# Minibinder designs against the molybdopterin synthase sulfur carrier subunit

The starting design is a helical minibinder of 94 residues that lies across strands and loops of the molybdopterin synthase sulfur carrier subunit from Alphaproteobacteria. All structures and binding effects here are computed, not measured.

Target: MTNVGHNSGDAAASQRHVVTVSLPTALVRLFPGSPNQVQIEARDVAEVVDGLEERWPGMRDRLTDSRPSIRKHLNIFVGADKAQLDTPVSAGTKVTILTAMSGG

Starting design: SYNINLFSKKDIEMLLKFLKELVGKDSPLYQLTRKILYKQASKKEVKKGIKVFKAYVKKNEKKAEREAIKFEDDHGGFDPLEQLKFLFNVLDNQ

Binder helix 4 runs from target Pro24 and Thr25 across the strand residues Phe77, Thr96 and Leu98. Helix 1 and the loop before helix 4 meet target Thr99, Ala100 and Met101, while helix 3 reaches target Arg29. Every edit is in the binder, and each design is made from and compared with the working design, the best so far.

1. D11E lengthens Asp11 of helix 1, which touches target Ala100 and hydrogen-bonds to the Met101 backbone. If this edit is made, binding is predicted to be better. Glu11 keeps the bond and lies against Met101, so the extra methylene probably adds packing without sacrificing the polar contact. This becomes the working design.

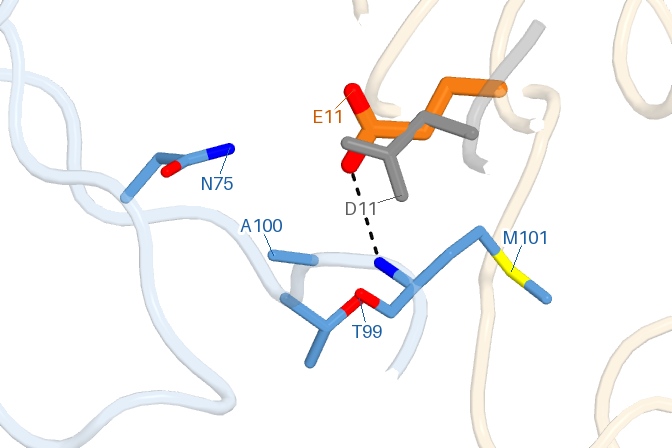
D11E beside target Ala100 and Met101, with the old side chain gray, the new one orange and target residues blue. Only one of the repeated predictions is pictured each time, with dashes for its possible hydrogen bonds; the description keeps to bonds found in a majority of the models.

2. E72A removes a helix 3 salt bridge to target Arg29, and E82D shortens a helix 4 residue that touches target Pro24 and hydrogen-bonds to Thr25 and its backbone. The pair seems to enhance predicted affinity. Ala72 has no lasting target contact, while Asp82 retains the glutamate's contacts. A shorter acid may hold them with less flexibility, though neither edit is isolated. Both enter the working design.

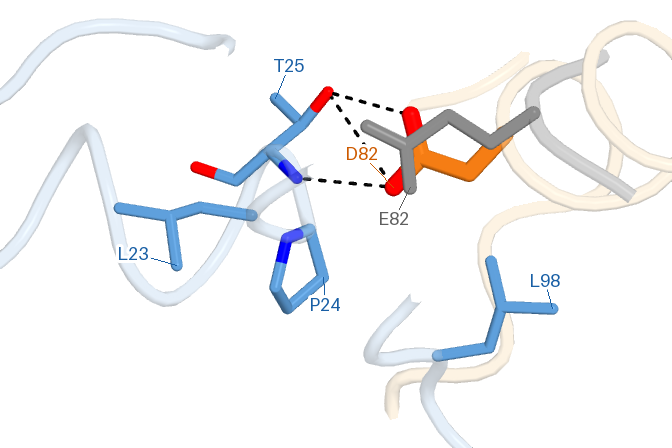
E82D beside target Pro24 and Thr25.

3. M14L changes a helix 1 residue resting on target Met101. N89E and V90K, in helix 4, replace residues that graze target Lys94 and touch Ala80, respectively. Their combined effect on computed binding is negative. Leu14 and Lys90 keep the old partners and Glu89 forms a salt bridge with Lys94, but binder Lys10 leaves Met101. That loss may contribute, though no single edit can be blamed. The working design stays.

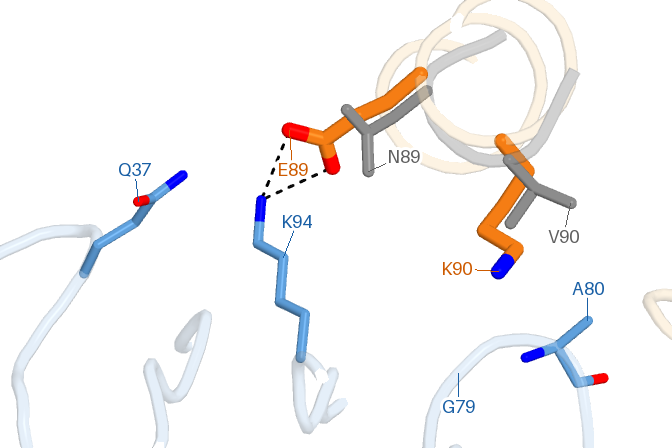
V90K and N89E near target Ala80 and Lys94.

4. I69G removes a helix 3 side chain that now leans on target Arg29. If it is made, binding is predicted to be comparable. Gly69 makes no lasting contact, suggesting that this packing contributes little. The working design keeps Ile69.

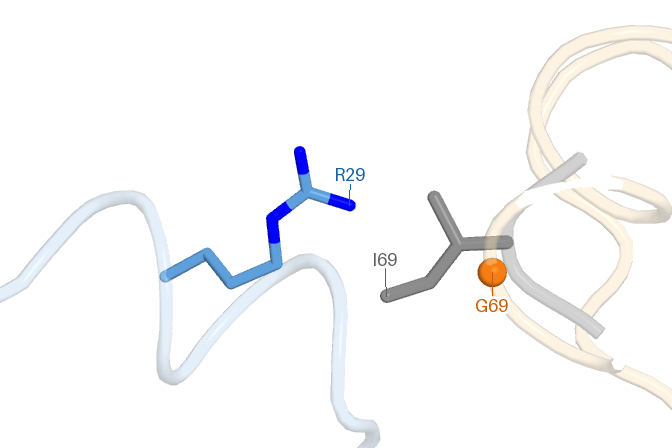
I69G beside target Arg29.

5. E21K reverses a helix 1 charge with no steady target partner, and comes with N89E and V90K near target Lys94 and Ala80. The set seems to diminish predicted affinity sharply. The salt bridge to Lys94 forms again, Lys21 stays clear of the target, and binder Leu6 loses the contact it has in the working design with Ala80. These contacts do not explain so large a drop. The edits are discarded.

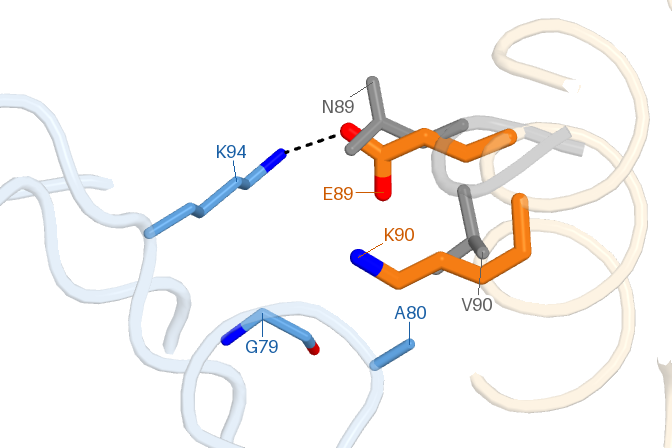
V90K and N89E with target Gly79, Ala80 and Lys94.

6. D82H replaces the acid that touches target Pro24 and hydrogen-bonds to Thr25. Its effect on modelled binding is strongly negative. His82 bonds to target Ser22 and touches Pro24 and Leu98; binder Asp79 picks up a bond to Thr25, and Leu6 leaves target Ala80. The ring probably cannot reproduce the way a carboxylate engages both the backbone and side chain of Thr25. Asp82 stays.

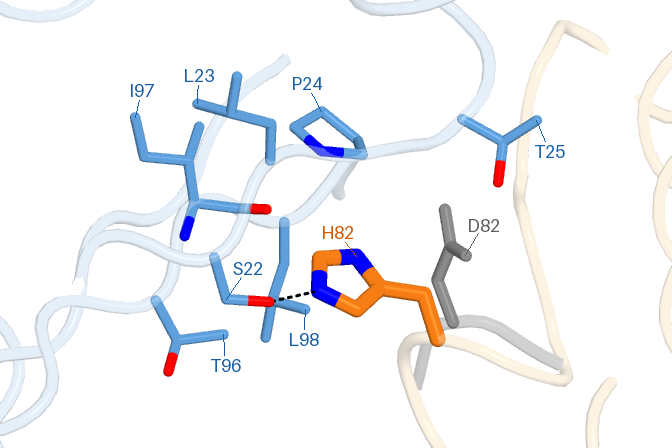
D82H among target Ser22, Pro24, Thr25 and Leu98.

7. M14L, at target Met101, is combined with T33V in helix 2 and K58D in helix 3, neither of which has a steady target contact. If these edits are made, predicted binding is likely to be comparable. Leu14 still rests on Met101 and the others stay out of the interface, so either hydrophobic residue appears to serve at position 14. None is carried forward.

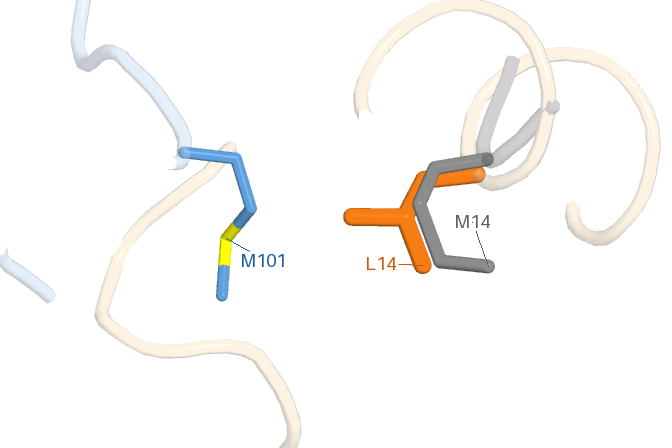
M14L beside target Met101.

8. L6M alters a loop residue touching target Phe77 and Ala80. It seems to leave predicted affinity intact. Met6 reaches only Phe77, and that nonpolar contact may be enough to match leucine. The working design is unchanged.

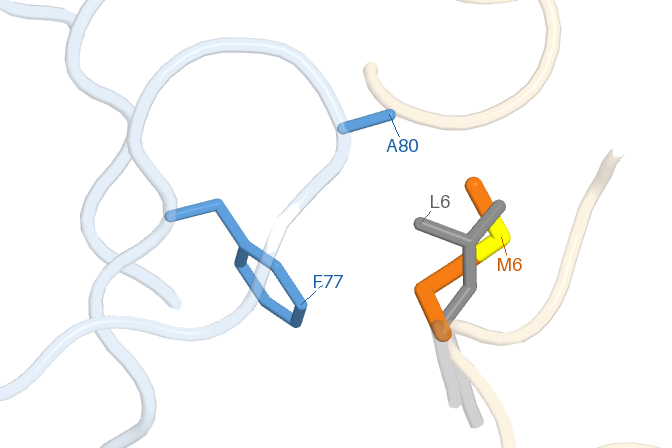
L6M near target Phe77 and Ala80.

9. F78Q puts an amide in place of the loop ring lying against target Met101. The effect on computed binding is strongly negative. Gln78 touches target Thr99 through Met101 and bonds to the Ala100 backbone, but binder Leu6, Lys10 and Gln83 lose their packing against target Ala80, Met101 and Leu98, respectively. The ring probably helps seat the wider interface in a way the new hydrogen bond cannot. Phe78 is retained.

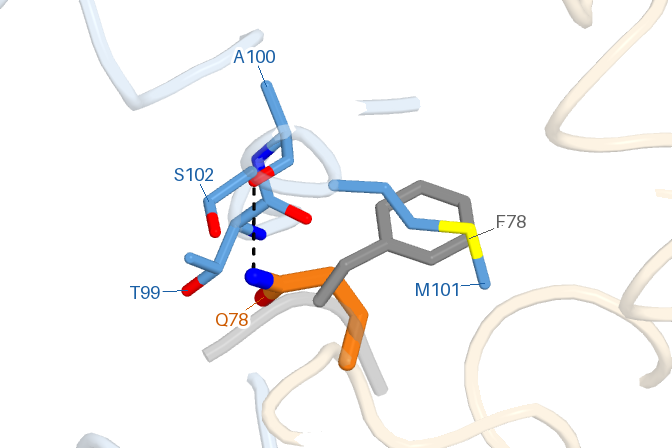
F78Q beside target Thr99, Ala100 and Met101.

10. D82T substitutes a branched, neutral residue for the acid at target Pro24 and Thr25. If it is made, binding is predicted to be far poorer. Thr82 touches only target Leu98. As with histidine, the bonds from this position to Thr25 vanish, which points to a need for the carboxylate. The edit is dropped.

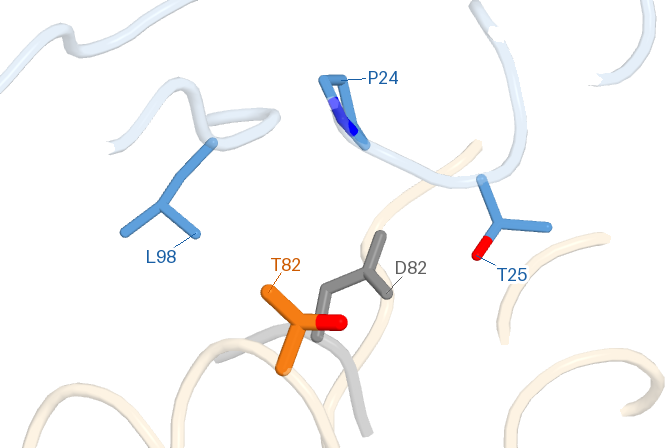
D82T with target Pro24, Thr25 and Leu98.

11. E11G deletes the side chain that lies along target Met101 and bonds to its backbone. It seems to diminish modelled affinity. Gly11 has no lasting target contact, and losing both bond and packing is the likely cause. Glu11 remains.

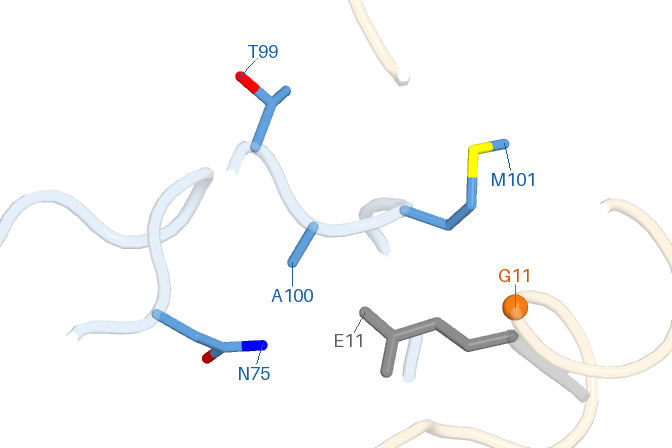
E11G near target Ala100 and Met101.

12. F86D places an acid where a helix 4 ring covers target Phe77, Thr96 and Leu98. Its predicted effect on binding is strongly negative. The binder can no longer be placed reliably, so its new contacts are unknown. Stripping away the ring and pressing a charge against this largely nonpolar patch is probably costly. Phe86 stays.

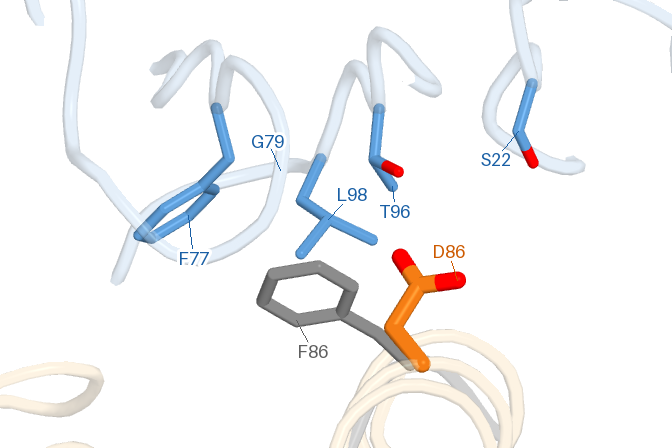
F86D near target Phe77, Thr96 and Leu98, with the variant laid onto the earlier design's pose.

13. L6F enlarges the residue at target Phe77 and Ala80, alongside N89E and V90K near Lys94 and Ala80. If these edits are made, binding is predicted to be better. Phe6 keeps both partners, Glu89 forms its salt bridge with Lys94, and Lys90 only skims the target. Binder Gln83 gains a hydrogen bond to target Thr99, while Asp82 loses packing against Thr25 but keeps its bonds. Aromatic contact with Phe77 is a plausible benefit, since the other two edits appear in designs that fare worse, but L6F is not tested alone. All three enter the working design.

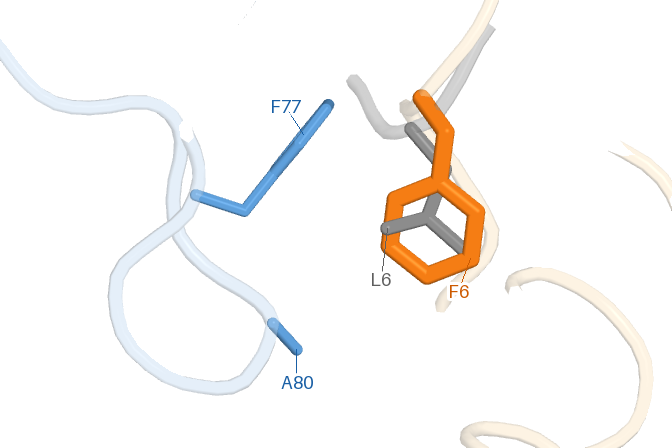
L6F beside target Phe77 and Ala80.

14. F86Y adds a hydroxyl to the ring over target Phe77, Thr96 and Leu98. It seems to diminish predicted affinity greatly. Tyr86 keeps all three partners and adds a bond to the target Gly79 backbone, so the contacts alone do not explain the loss. Burying the hydroxyl may cost more than the bond returns. The working design stands.

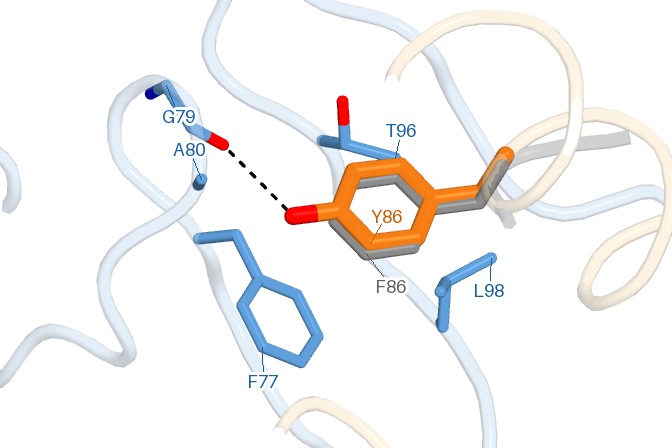
F86Y among target Phe77, Gly79, Thr96 and Leu98.

15. D79A changes a loop residue whose backbone bonds to target Thr99. Q83H replaces the helix 4 amide that bonds to Thr99 and touches Leu98, and F86I replaces the ring over Phe77, Thr96 and Leu98. Their joint effect on computed binding is strongly negative. Ala79 keeps a backbone bond, but His83 trades Thr99 for target Asn75, and Ile86 touches only Phe77 and Ala80. Binder Phe6 moves from target Ala80 to Lys82, Glu11 gains a bond to Asn75, and Asp82 loses the Thr25 backbone. The binder appears to shift into a poorer fit, with no one edit identifiable as the cause. None is kept.

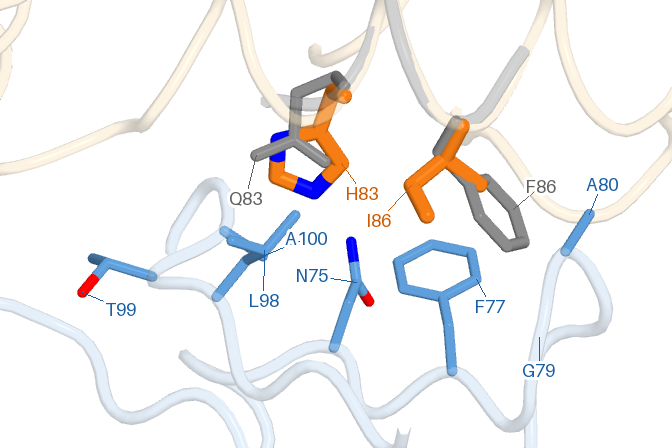
F86I and Q83H near target Asn75, Phe77, Ala80 and Leu98, with the old binder laid onto the new pose.

16. I69L alters the contact with target Arg29, F78I the ring at Ala100 and Met101, and F86L the ring over Phe77, Thr96 and Leu98. If they are made, predicted binding is far poorer. No dependable placement emerges. Because position 69 tolerates even glycine, the lost rings are the likelier cause, suggesting that hydrophobicity alone is not enough. The working design is unchanged.

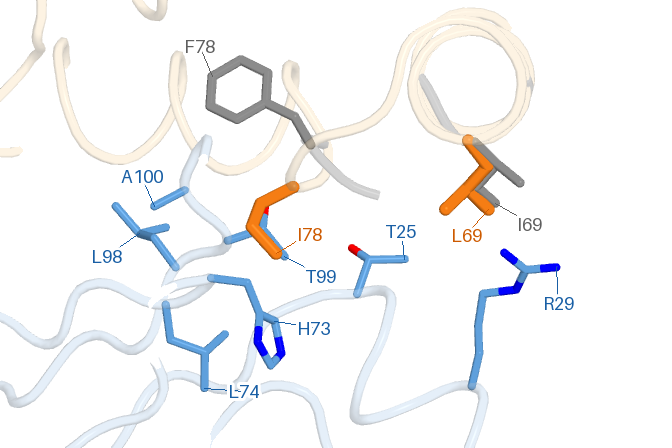
F78I and I69L near target Arg29, Thr99 and Ala100, with the variant laid onto the earlier design's pose.

17. D79N and Q83N change residues bonded to target Thr99, and F86L again replaces the ring over Phe77, Thr96 and Leu98. Together they seem to diminish modelled affinity severely. The binder's position is too uncertain for contacts to be read. Asn83 may fall short of Thr99 and Leu86 may underfill the patch, but their shares cannot be separated. The edits are set aside.

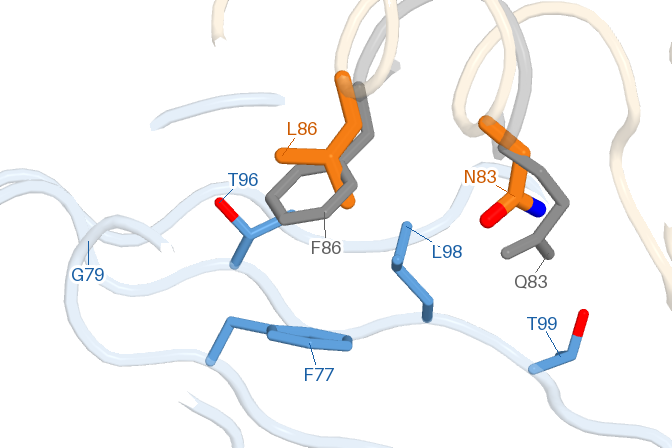
F86L and Q83N near target Phe77, Thr96, Leu98 and Thr99.

18. E11A truncates the acid that touches target Ala100 and Met101 and bonds to the Met101 backbone. The effect on predicted binding is strongly negative. Ala11 only brushes Met101, and a new backbone bond from binder Gly77 to target Thr99 does not compensate. As with glycine, losing the acid's bond and packing probably accounts for the drop. Glu11 is kept.

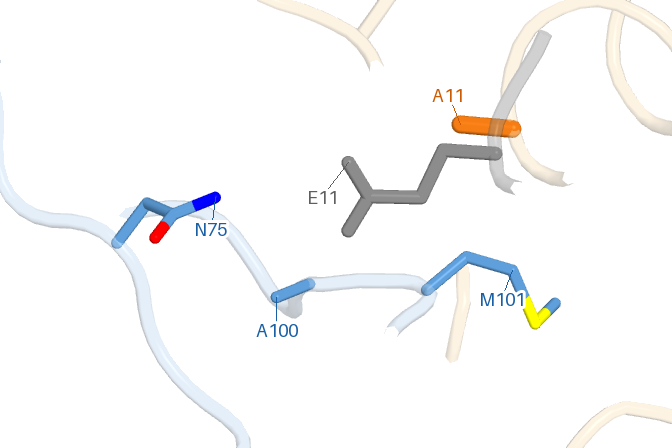
E11A near target Ala100 and Met101.

The best overall is design 13, carrying L6F, D11E, E72A, E82D, N89E and V90K. It is predicted to bind far better than the starting design, with a confidently modelled interface.

Final design: SYNINFFSKKEIEMLLKFLKELVGKDSPLYQLTRKILYKQASKKEVKKGIKVFKAYVKKNEKKAEREAIKFADDHGGFDPLDQLKFLFEKLDNQ

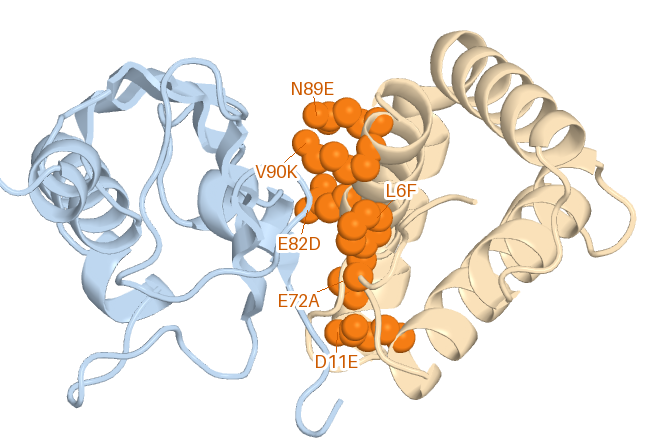
The final complex, with the target pale blue, the binder pale orange and side chains that differ from the start as orange spheres.

The predictions favor phenylalanine at binder position 86, over target Phe77, Thr96 and Leu98, and at position 78, against Ala100 and Met101. They favor acids at two sites: glutamate at 11 for the target Met101 backbone, and an acid at 82, aspartate in the best design, for Thr25. Gln83 at target Thr99 seems worth preserving, although it is never changed alone. Position 6 accepts hydrophobic residues against target Phe77, with phenylalanine favored in combination with Glu89 and Lys90.

Binder positions 14, 69 and 72 look more forgiving, and the salt bridge to target Lys94 does not by itself ensure a predicted gain. The predictions argue against polar replacements for the rings at 78 and 86, even tyrosine at 86, against truncating Glu11, and against giving up the acid at 82. A new hydrogen bond is no guarantee of better predicted binding when it comes with buried polarity or lost packing.